# Editing a nanobody against a bacterial addiction module antidote protein

Target sequence: MKHMTDYESDLHEWLKSPKNAAAYLNAVLEEGDKSAMLLALREVAQANGGMAAIAERSHVKRESLYQMLSKRGNPELTSLFNVLHGMGLTITIQPMQKVEA

Starting nanobody, numbered sequentially rather than by an antibody scheme: EVQLVESGGGLVQPGGSLRLSCAASGFTLSVYALYWVRQAPGKGLEWVSEINPFTDNTKYPQSVRGRFTISRDNAKNTLYLQMNSLRPEDTAVYYCAKYSRAARARSHDFSLLVRGQGTLVTVSS

This is the structural model for those sequences.
């Protein structure tokens, strides 16, 4: 029953590029689902050295990173910035392209 | 709001061709596995094509292999299905589809698909 699909395996490899990781996170953000975004951050972390490596680069305890990116997590804004910077990523704000019909 | 809008269906004679389009909005098409599925009159949904967003690998069942081609234009956020050598048994409502991120659903659970309203293709003499 638990079988990694071709999609999941290919996503893992694809996310090793920072450009691709940014595109993925931005695409997930468009959906407005916090749990989906936290999952996406975990996926990027796993593709880029694992949670332990990201925690080290982000200057957070590994346990804290797991908690803040868990399904029920709610990272503080500063923590999110630190995690993204540990992944080699940053946030930019853009105006909405279209008003939803 | 995620929307998928299919178009390009119509009446065509056997042996003919049609190109279906699917305009996507509310999500970035380039990071999802994308599908065309169809529903013939009185039948359930049948998978007819899939494209992997990361490798661009495509898959087709035997019934359409060699005749149908899925493609996409990420800049236009649009998915296509080119249908050639159409047969009467290809008559169906065609839907483009994806799984939601929350479902992360697997290819065989059609109940978890997000799909549009469909476009009718009728292949008849």
């Amino acid at each position: 029953m638990k079988h990694m699909t071709d999609y999941e395996s290919d996503l893992h490899e694809w996310l090793k590029s920072p450009k691709n990781a940014a595109a993925y996170l931005n695409a997930v953000l468009e959906e407005g689902d916090k749990s989906a975004m936290l999952l996406a951050l975990r996926e990027v972390a796993q593709a880029n050295g694992g949670m332990a490596a990201i925690a080290e680069r982000s200057h957070v305890k590994r346990e804290s990173l797991y908690q803040m990116l868990s399904k029920r997590g709610n990272p503080e804004l500063t923590s999110l910035f630190n995690v993204l910077h540990g992944m080699g990523l940053t946030i930019t704000i853009q105006p909405m392209q279209k008003v939803e019909a | 709001e995620v929307q998928l809008v299919e178009s390009g269906g119509g009446l065509v004679q056997p042996g003919g061709s049609l190109r279906l389009s699917c305009a996507a909005s509310g999500f970035t098409l380039s990071v999802y596995a994308l599908y065309w599925v169809r529903q013939a009159p009185g039948k359930g949904l049948e998978w007819v094509s899939e494209i992997n967003p990361f490798t661009d690998n495509t898959k087709y069942p035997q019934s359409v292999r060699g005749r149908f081609t899925i493609s996409r234009d990420n800049a236009k956020n649009t998915l296509y299905l080119q249908m050639n050598s159409l047969r009467p048994e290809d008559t169906a409502v065609y839907y483009c589809a994806k799984y939601s991120r929350a479902a992360r659903a697997r290819s065989h659970d059609f109940s978890l698909l997000v799909r549009g309203q469909g476009t009718l293709v009728t292949v008849s003499s």

All structures and effects on binding below are computed predictions, untested by experiment.

## Trial 1: T28Y and Y32N

Problem: In the binder's CDR1 loop, T28 hydrogen-bonds to target E30, and Y32 to target E31. If the binder carried T28Y and Y32N, would its predicted binding get stronger?

Solution: No, it is predicted to stay about the same, so the starting nanobody remains the working design. Y28 keeps the hydrogen bond and rests against target A27 and E30, while N32 only grazes target Y7 and E31. Binder R101 switches its salt bridge from target E43 to E31. Gains and losses may cancel.

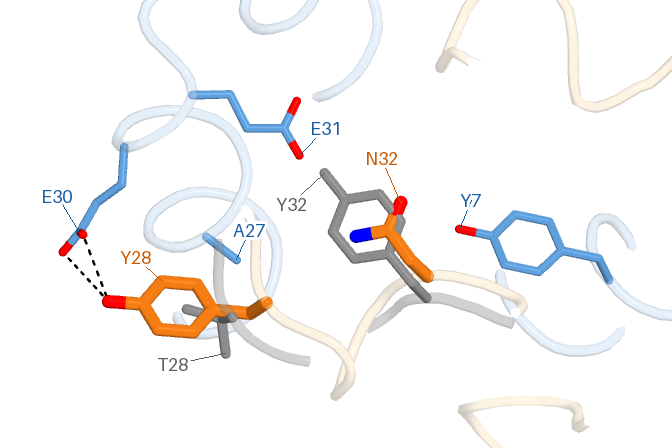
T28Y and Y32N with target Y7, A27, E30 and E31, showing old side chains in gray, new ones in orange and target residues in blue. These views use one predicted model apiece and draw its polar contacts as dashes; the text goes by what most predictions agree on, which may be fewer bonds.

## Trial 2: N52F

Problem: Binder N52, in CDR2, hydrogen-bonds to target D10. Is N52F bad news for predicted binding?

Solution: Yes, predicted binding weakens, and the edit is dropped. No reliable bound arrangement emerges, but a likely cause is that phenylalanine adds bulk and cannot supply the hydrogen bond.

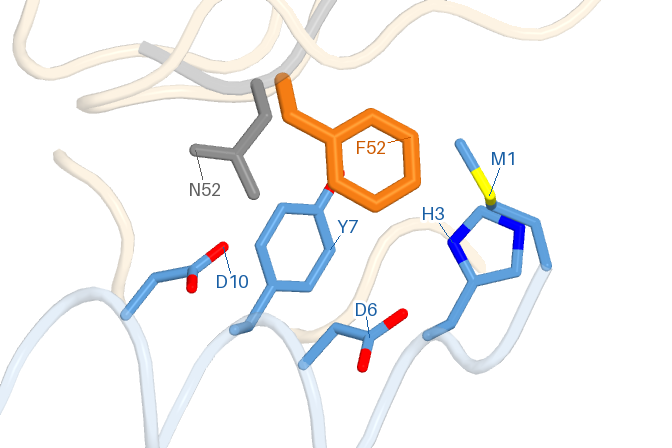
N52F with target M1, H3, D6, Y7 and D10.

## Trial 3: V31W and N52H

Problem: Binder V31, in CDR1, touches target W14, Y24 and A27 and makes a backbone hydrogen bond to target Y7. Binder N52 bonds to target D10. Imagine a version differing only by V31W and N52H. How would its predicted affinity compare?

Solution: Predicted affinity is lower, and neither edit stays. The binder's placement becomes uncertain. Both larger side chains could crowd the interface, though their effects cannot be separated.

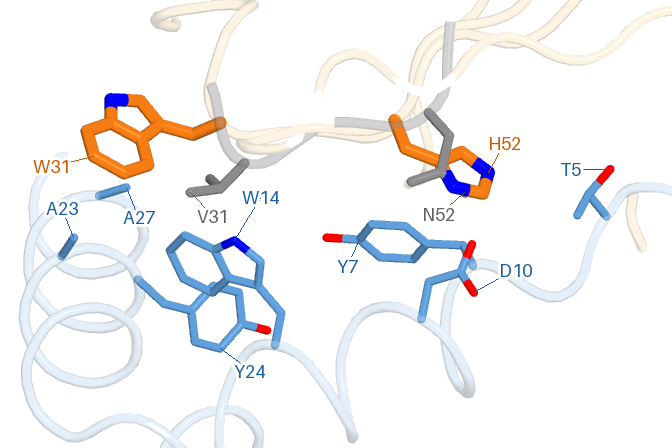
V31W and N52H with target residues including Y7, D10, W14 and Y24.

## Trial 4: F54V

Problem: Binder F54, in CDR2, nestles against target Y7, D10, L11 and W14. True or false: F54V would boost predicted affinity.

Solution: False; predicted affinity falls sharply, so F54 stays. The model finds no convincing complex. Valine is hydrophobic too, but probably too short to cover this largely aromatic and nonpolar patch.

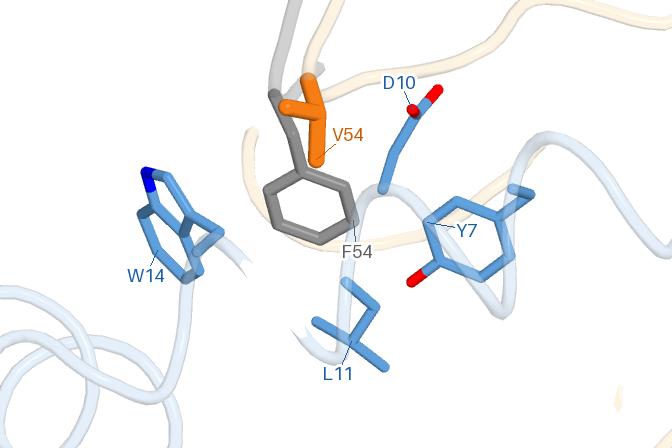
F54V with target Y7, D10, L11 and W14.

## Trial 5: T55S

Problem: Binder T55, in CDR2, leans on target D10. True or false: the T55S variant would outperform the working design in predicted binding.

Solution: False, the two are predicted to roughly tie, and T55 stays. Serine hydrogen-bonds to target D10, which may compensate for the packing lost with threonine's methyl group.

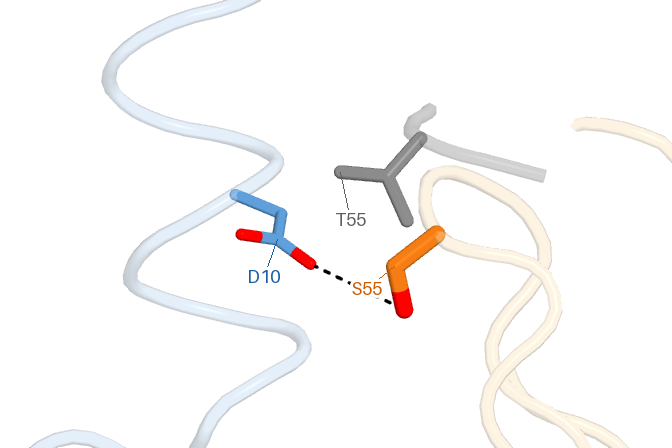
T55S beside target D10.

## Trial 6: F54Y

Problem: The ring of binder F54 lies against target Y7, D10, L11 and W14. If the binder carried F54Y, would its predicted binding get stronger?

Solution: Yes, it is predicted to strengthen, and F54Y enters the working design. Tyrosine touches the same residues, but the binder shifts. Its N52 now also rests on target Y7, and its A102 gains a backbone hydrogen bond to target E31. The hydrogen bonds from binder T28 and V31 disappear, as does a salt bridge between binder K59 and target D6. The ring probably preserves the packing while the hydroxyl favors a different seating, though no specific hydroxyl contact explains the gain.

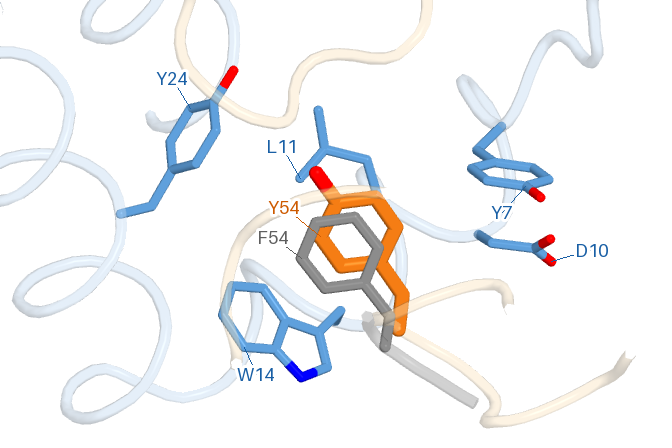
F54Y with target Y7, D10, L11, W14 and Y24.

## Trial 7: Y54R

Problem: Binder Y54 now covers target Y7, D10, L11 and W14. Is Y54R bad news for predicted binding?

Solution: Yes, predicted binding is far weaker, so Y54 stays. No dependable complex results. Arginine could in principle pair with target D10, but its flexible, charged side chain is probably a poor substitute for an aromatic ring here.

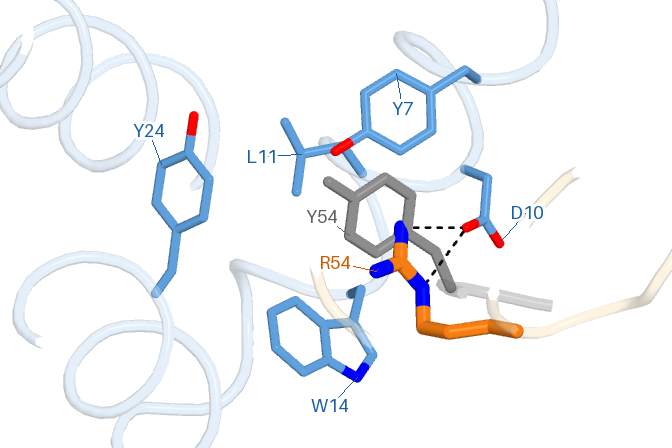
Y54R with target Y7, D10, L11, W14 and Y24.

## Trial 8: N52D

Problem: Binder N52 touches target Y7 and hydrogen-bonds to target D10. Imagine the working design with only N52D changed. How would its predicted affinity compare?

Solution: Predicted affinity is much lower, and the edit is discarded. The new contacts are uncertain. Aspartate is about the size of asparagine, which points to chemistry: it removes a hydrogen-bond donor and would put negative charge beside target D10.

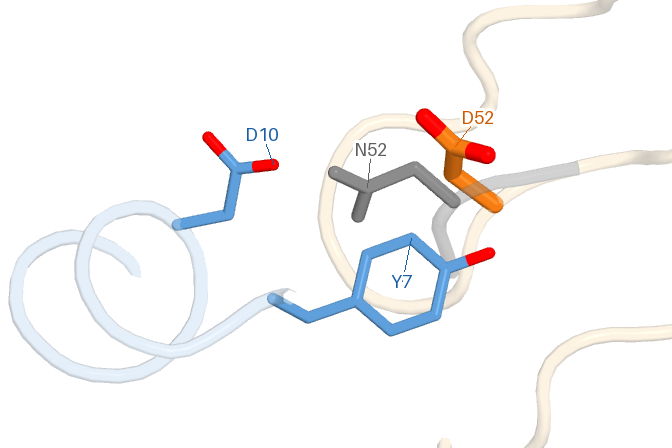
N52D with target Y7 and D10.

## Trial 9: N52I

Problem: The amide of binder N52 bonds to target D10, alongside target Y7. True or false: N52I would boost predicted affinity.

Solution: False; predicted affinity drops steeply, and N52 stays. The binder cannot be placed reliably. Branched, nonpolar isoleucine would probably leave target D10 without its hydrogen-bond partner.

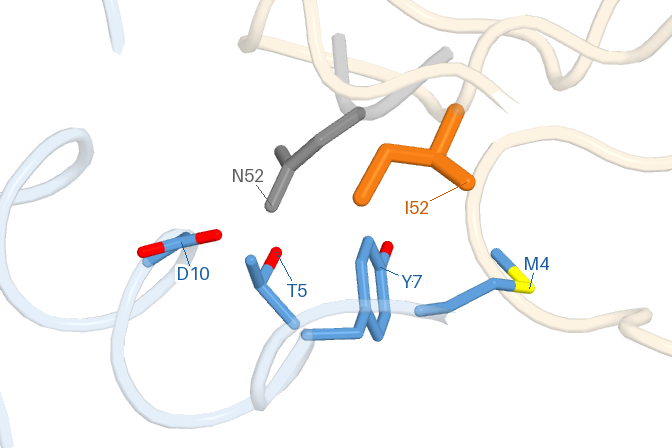
N52I with target M4, T5, Y7 and D10.

## Trial 10: N52F

Problem: With Y54 in place, binder N52 contacts target Y7 as well as D10. True or false: the N52F variant would now outperform the working design in predicted binding.

Solution: False, it is predicted to underperform badly and is dropped. As in trial 2, no trustworthy complex emerges. Any stacking on target Y7 seems unable to offset the extra bulk and missing hydrogen bond.

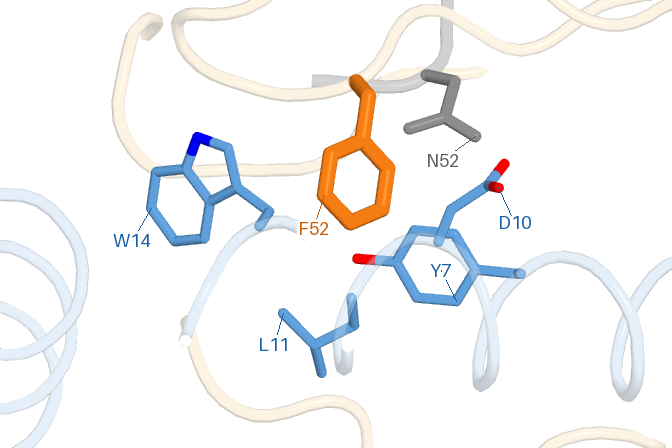
N52F with target Y7, D10, L11 and W14.

## Trial 11: E50L

Problem: Binder E50, in CDR2, sits against target T5 and hydrogen-bonds to target T5 and Y7. If the binder carried E50L, would its predicted binding get stronger?

Solution: No, it is predicted to weaken greatly, so E50 stays. The bound arrangement is unresolved. Leucine's side chain cannot accept hydrogen bonds, so these hydroxyl-bearing target residues probably lose a needed polar partner.

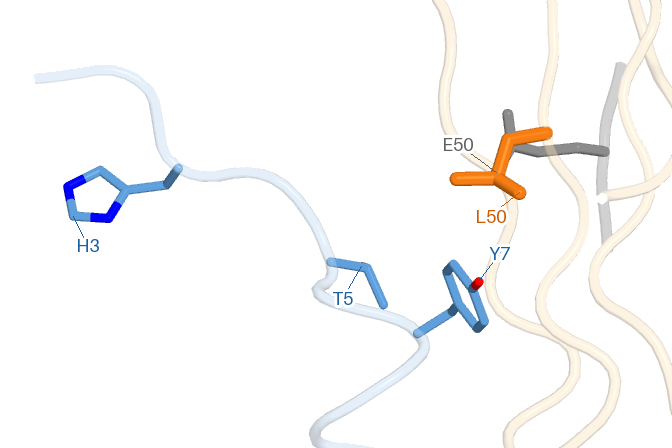
E50L with target H3, T5 and Y7.

## Trial 12: A103G

Problem: Binder A103, in CDR3, only brushes target L11 and Y24. Is A103G bad news for predicted binding?

Solution: No, it is good news: predicted binding improves, and A103G joins the working design. Glycine brushes the same residues, while binder R104 loses its packing with target L39, and binder R106 its salt bridge with target E8. These contacts do not explain the gain. Glycine may let the loop adopt a more comfortable shape.

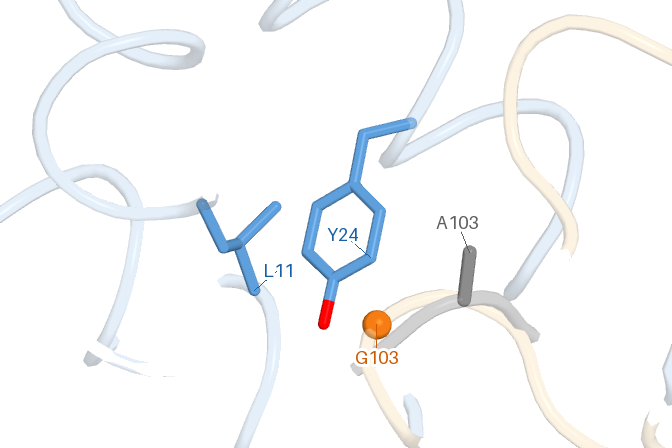
A103G with target L11 and Y24.

## Trial 13: T28S and S30E

Problem: In CDR1, binder T28 now has no lasting target contact, and binder S30 just grazes target W14. Imagine a version differing only by T28S and S30E. How would its predicted affinity compare?

Solution: Predicted affinity is higher, and both edits are carried forward. S28 remains unengaged, binder E30 lightly touches target W14, N20 and A23, and binder R106 settles against target M4. These small additions may help, but neither edit can be credited alone.

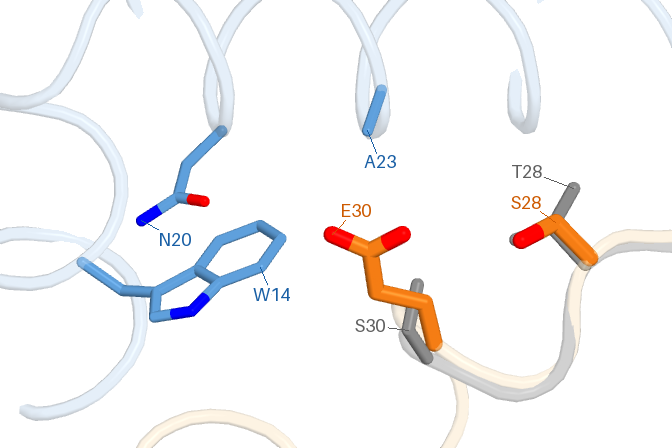
T28S and S30E with target W14, N20 and A23.

## Trial 14: V31Y and A102K

Problem: Binder V31 rests against target W14 and A23. Binder A102, in CDR3, touches target Y24 and makes a backbone hydrogen bond to target E31. True or false: V31Y with A102K would boost predicted affinity.

Solution: False; predicted affinity plunges, and both edits are dropped. No credible complex appears. Both sites may lack room for large side chains, but either edit could be responsible.

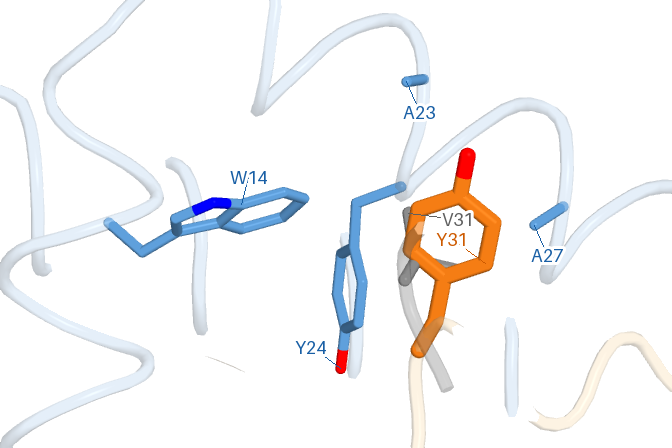
V31Y with target W14, A23, Y24 and A27.

## Trial 15: A33G and R106M

Problem: Binder A33, in CDR1, contacts target Y7, and binder R106, in CDR3, contacts target M4. True or false: the variant with A33G and R106M would outperform the working design in predicted binding.

Solution: False, the prediction is about a tie, and the working design stands. G33 scarcely reaches target Y7, and M106 makes no consistent target contact. This suggests that the original contacts contribute little, although neither edit is tried alone.

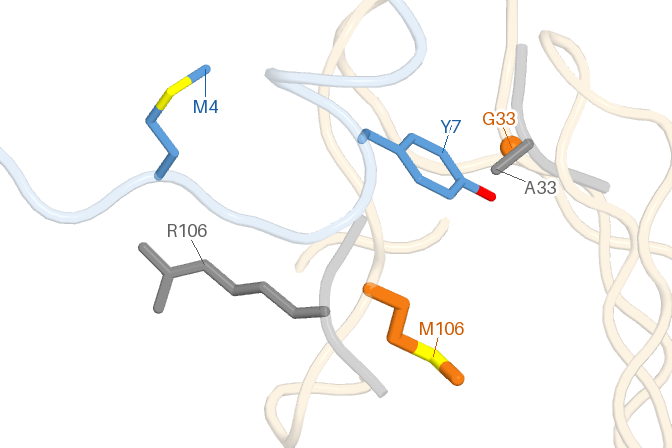
A33G and R106M with target M4 and Y7.

## Trial 16: N52K

Problem: Binder N52 still touches target Y7 and hydrogen-bonds to target D10. If the binder carried N52K, would its predicted binding get stronger?

Solution: No, it is predicted to become far weaker, so N52 stays. The binder's position is again uncertain. Lysine's charge complements target D10, but its long chain probably cannot match the fit of a short amide.

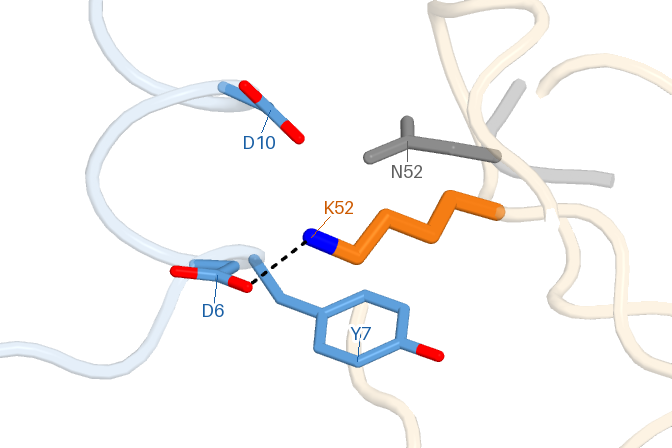
N52K with target D6, Y7 and D10.

## What this target wants from a binder

The best design carries T28S, S30E, F54Y and A103G. It is predicted to bind far better than the starting nanobody, with moderate confidence in its modeled interface.

Final sequence: EVQLVESGGGLVQPGGSLRLSCAASGFSLEVYALYWVRQAPGKGLEWVSEINPYTDNTKYPQSVRGRFTISRDNAKNTLYLQMNSLRPEDTAVYYCAKYSRAGRARSHDFSLLVRGQGTLVTVSS

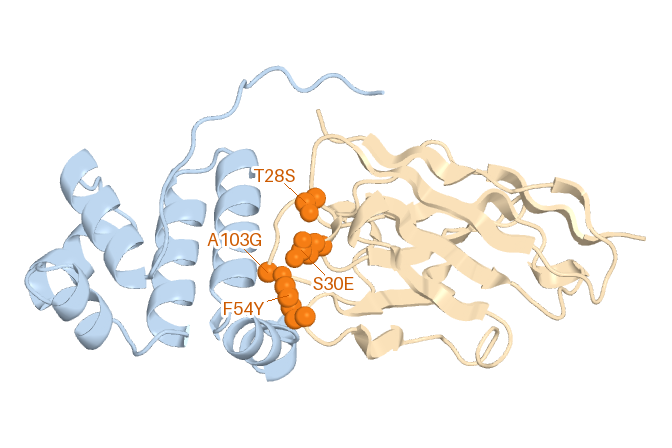
The final complex, with the target in pale blue, the binder in pale orange and side chains that differ from the start as orange spheres.

The predictions favor an interface centered on CDR2, facing the target's helical residues Y7, D10, L11 and W14. Binder position 54 does best with an aromatic ring, tyrosine ahead of phenylalanine. Position 52 favors asparagine, a compact, neutral hydrogen-bond donor for target D10, over every replacement tried. Position 50 favors glutamate, which hydrogen-bonds to target Y7, over leucine.

Around this core, binder Y32 and the backbone of A102 hydrogen-bond to target E31. The predictions favor glycine at binder position 103 and the pairing of S28 with E30, and they tolerate serine at 55. Small side chains also seem preferable at 31 and 102, though that evidence comes only from paired edits.

The predictions argue against replacing the ring at binder position 54 with a short or charged side chain, putting bulky, nonpolar or charged residues at 52, and removing the polar group at 50.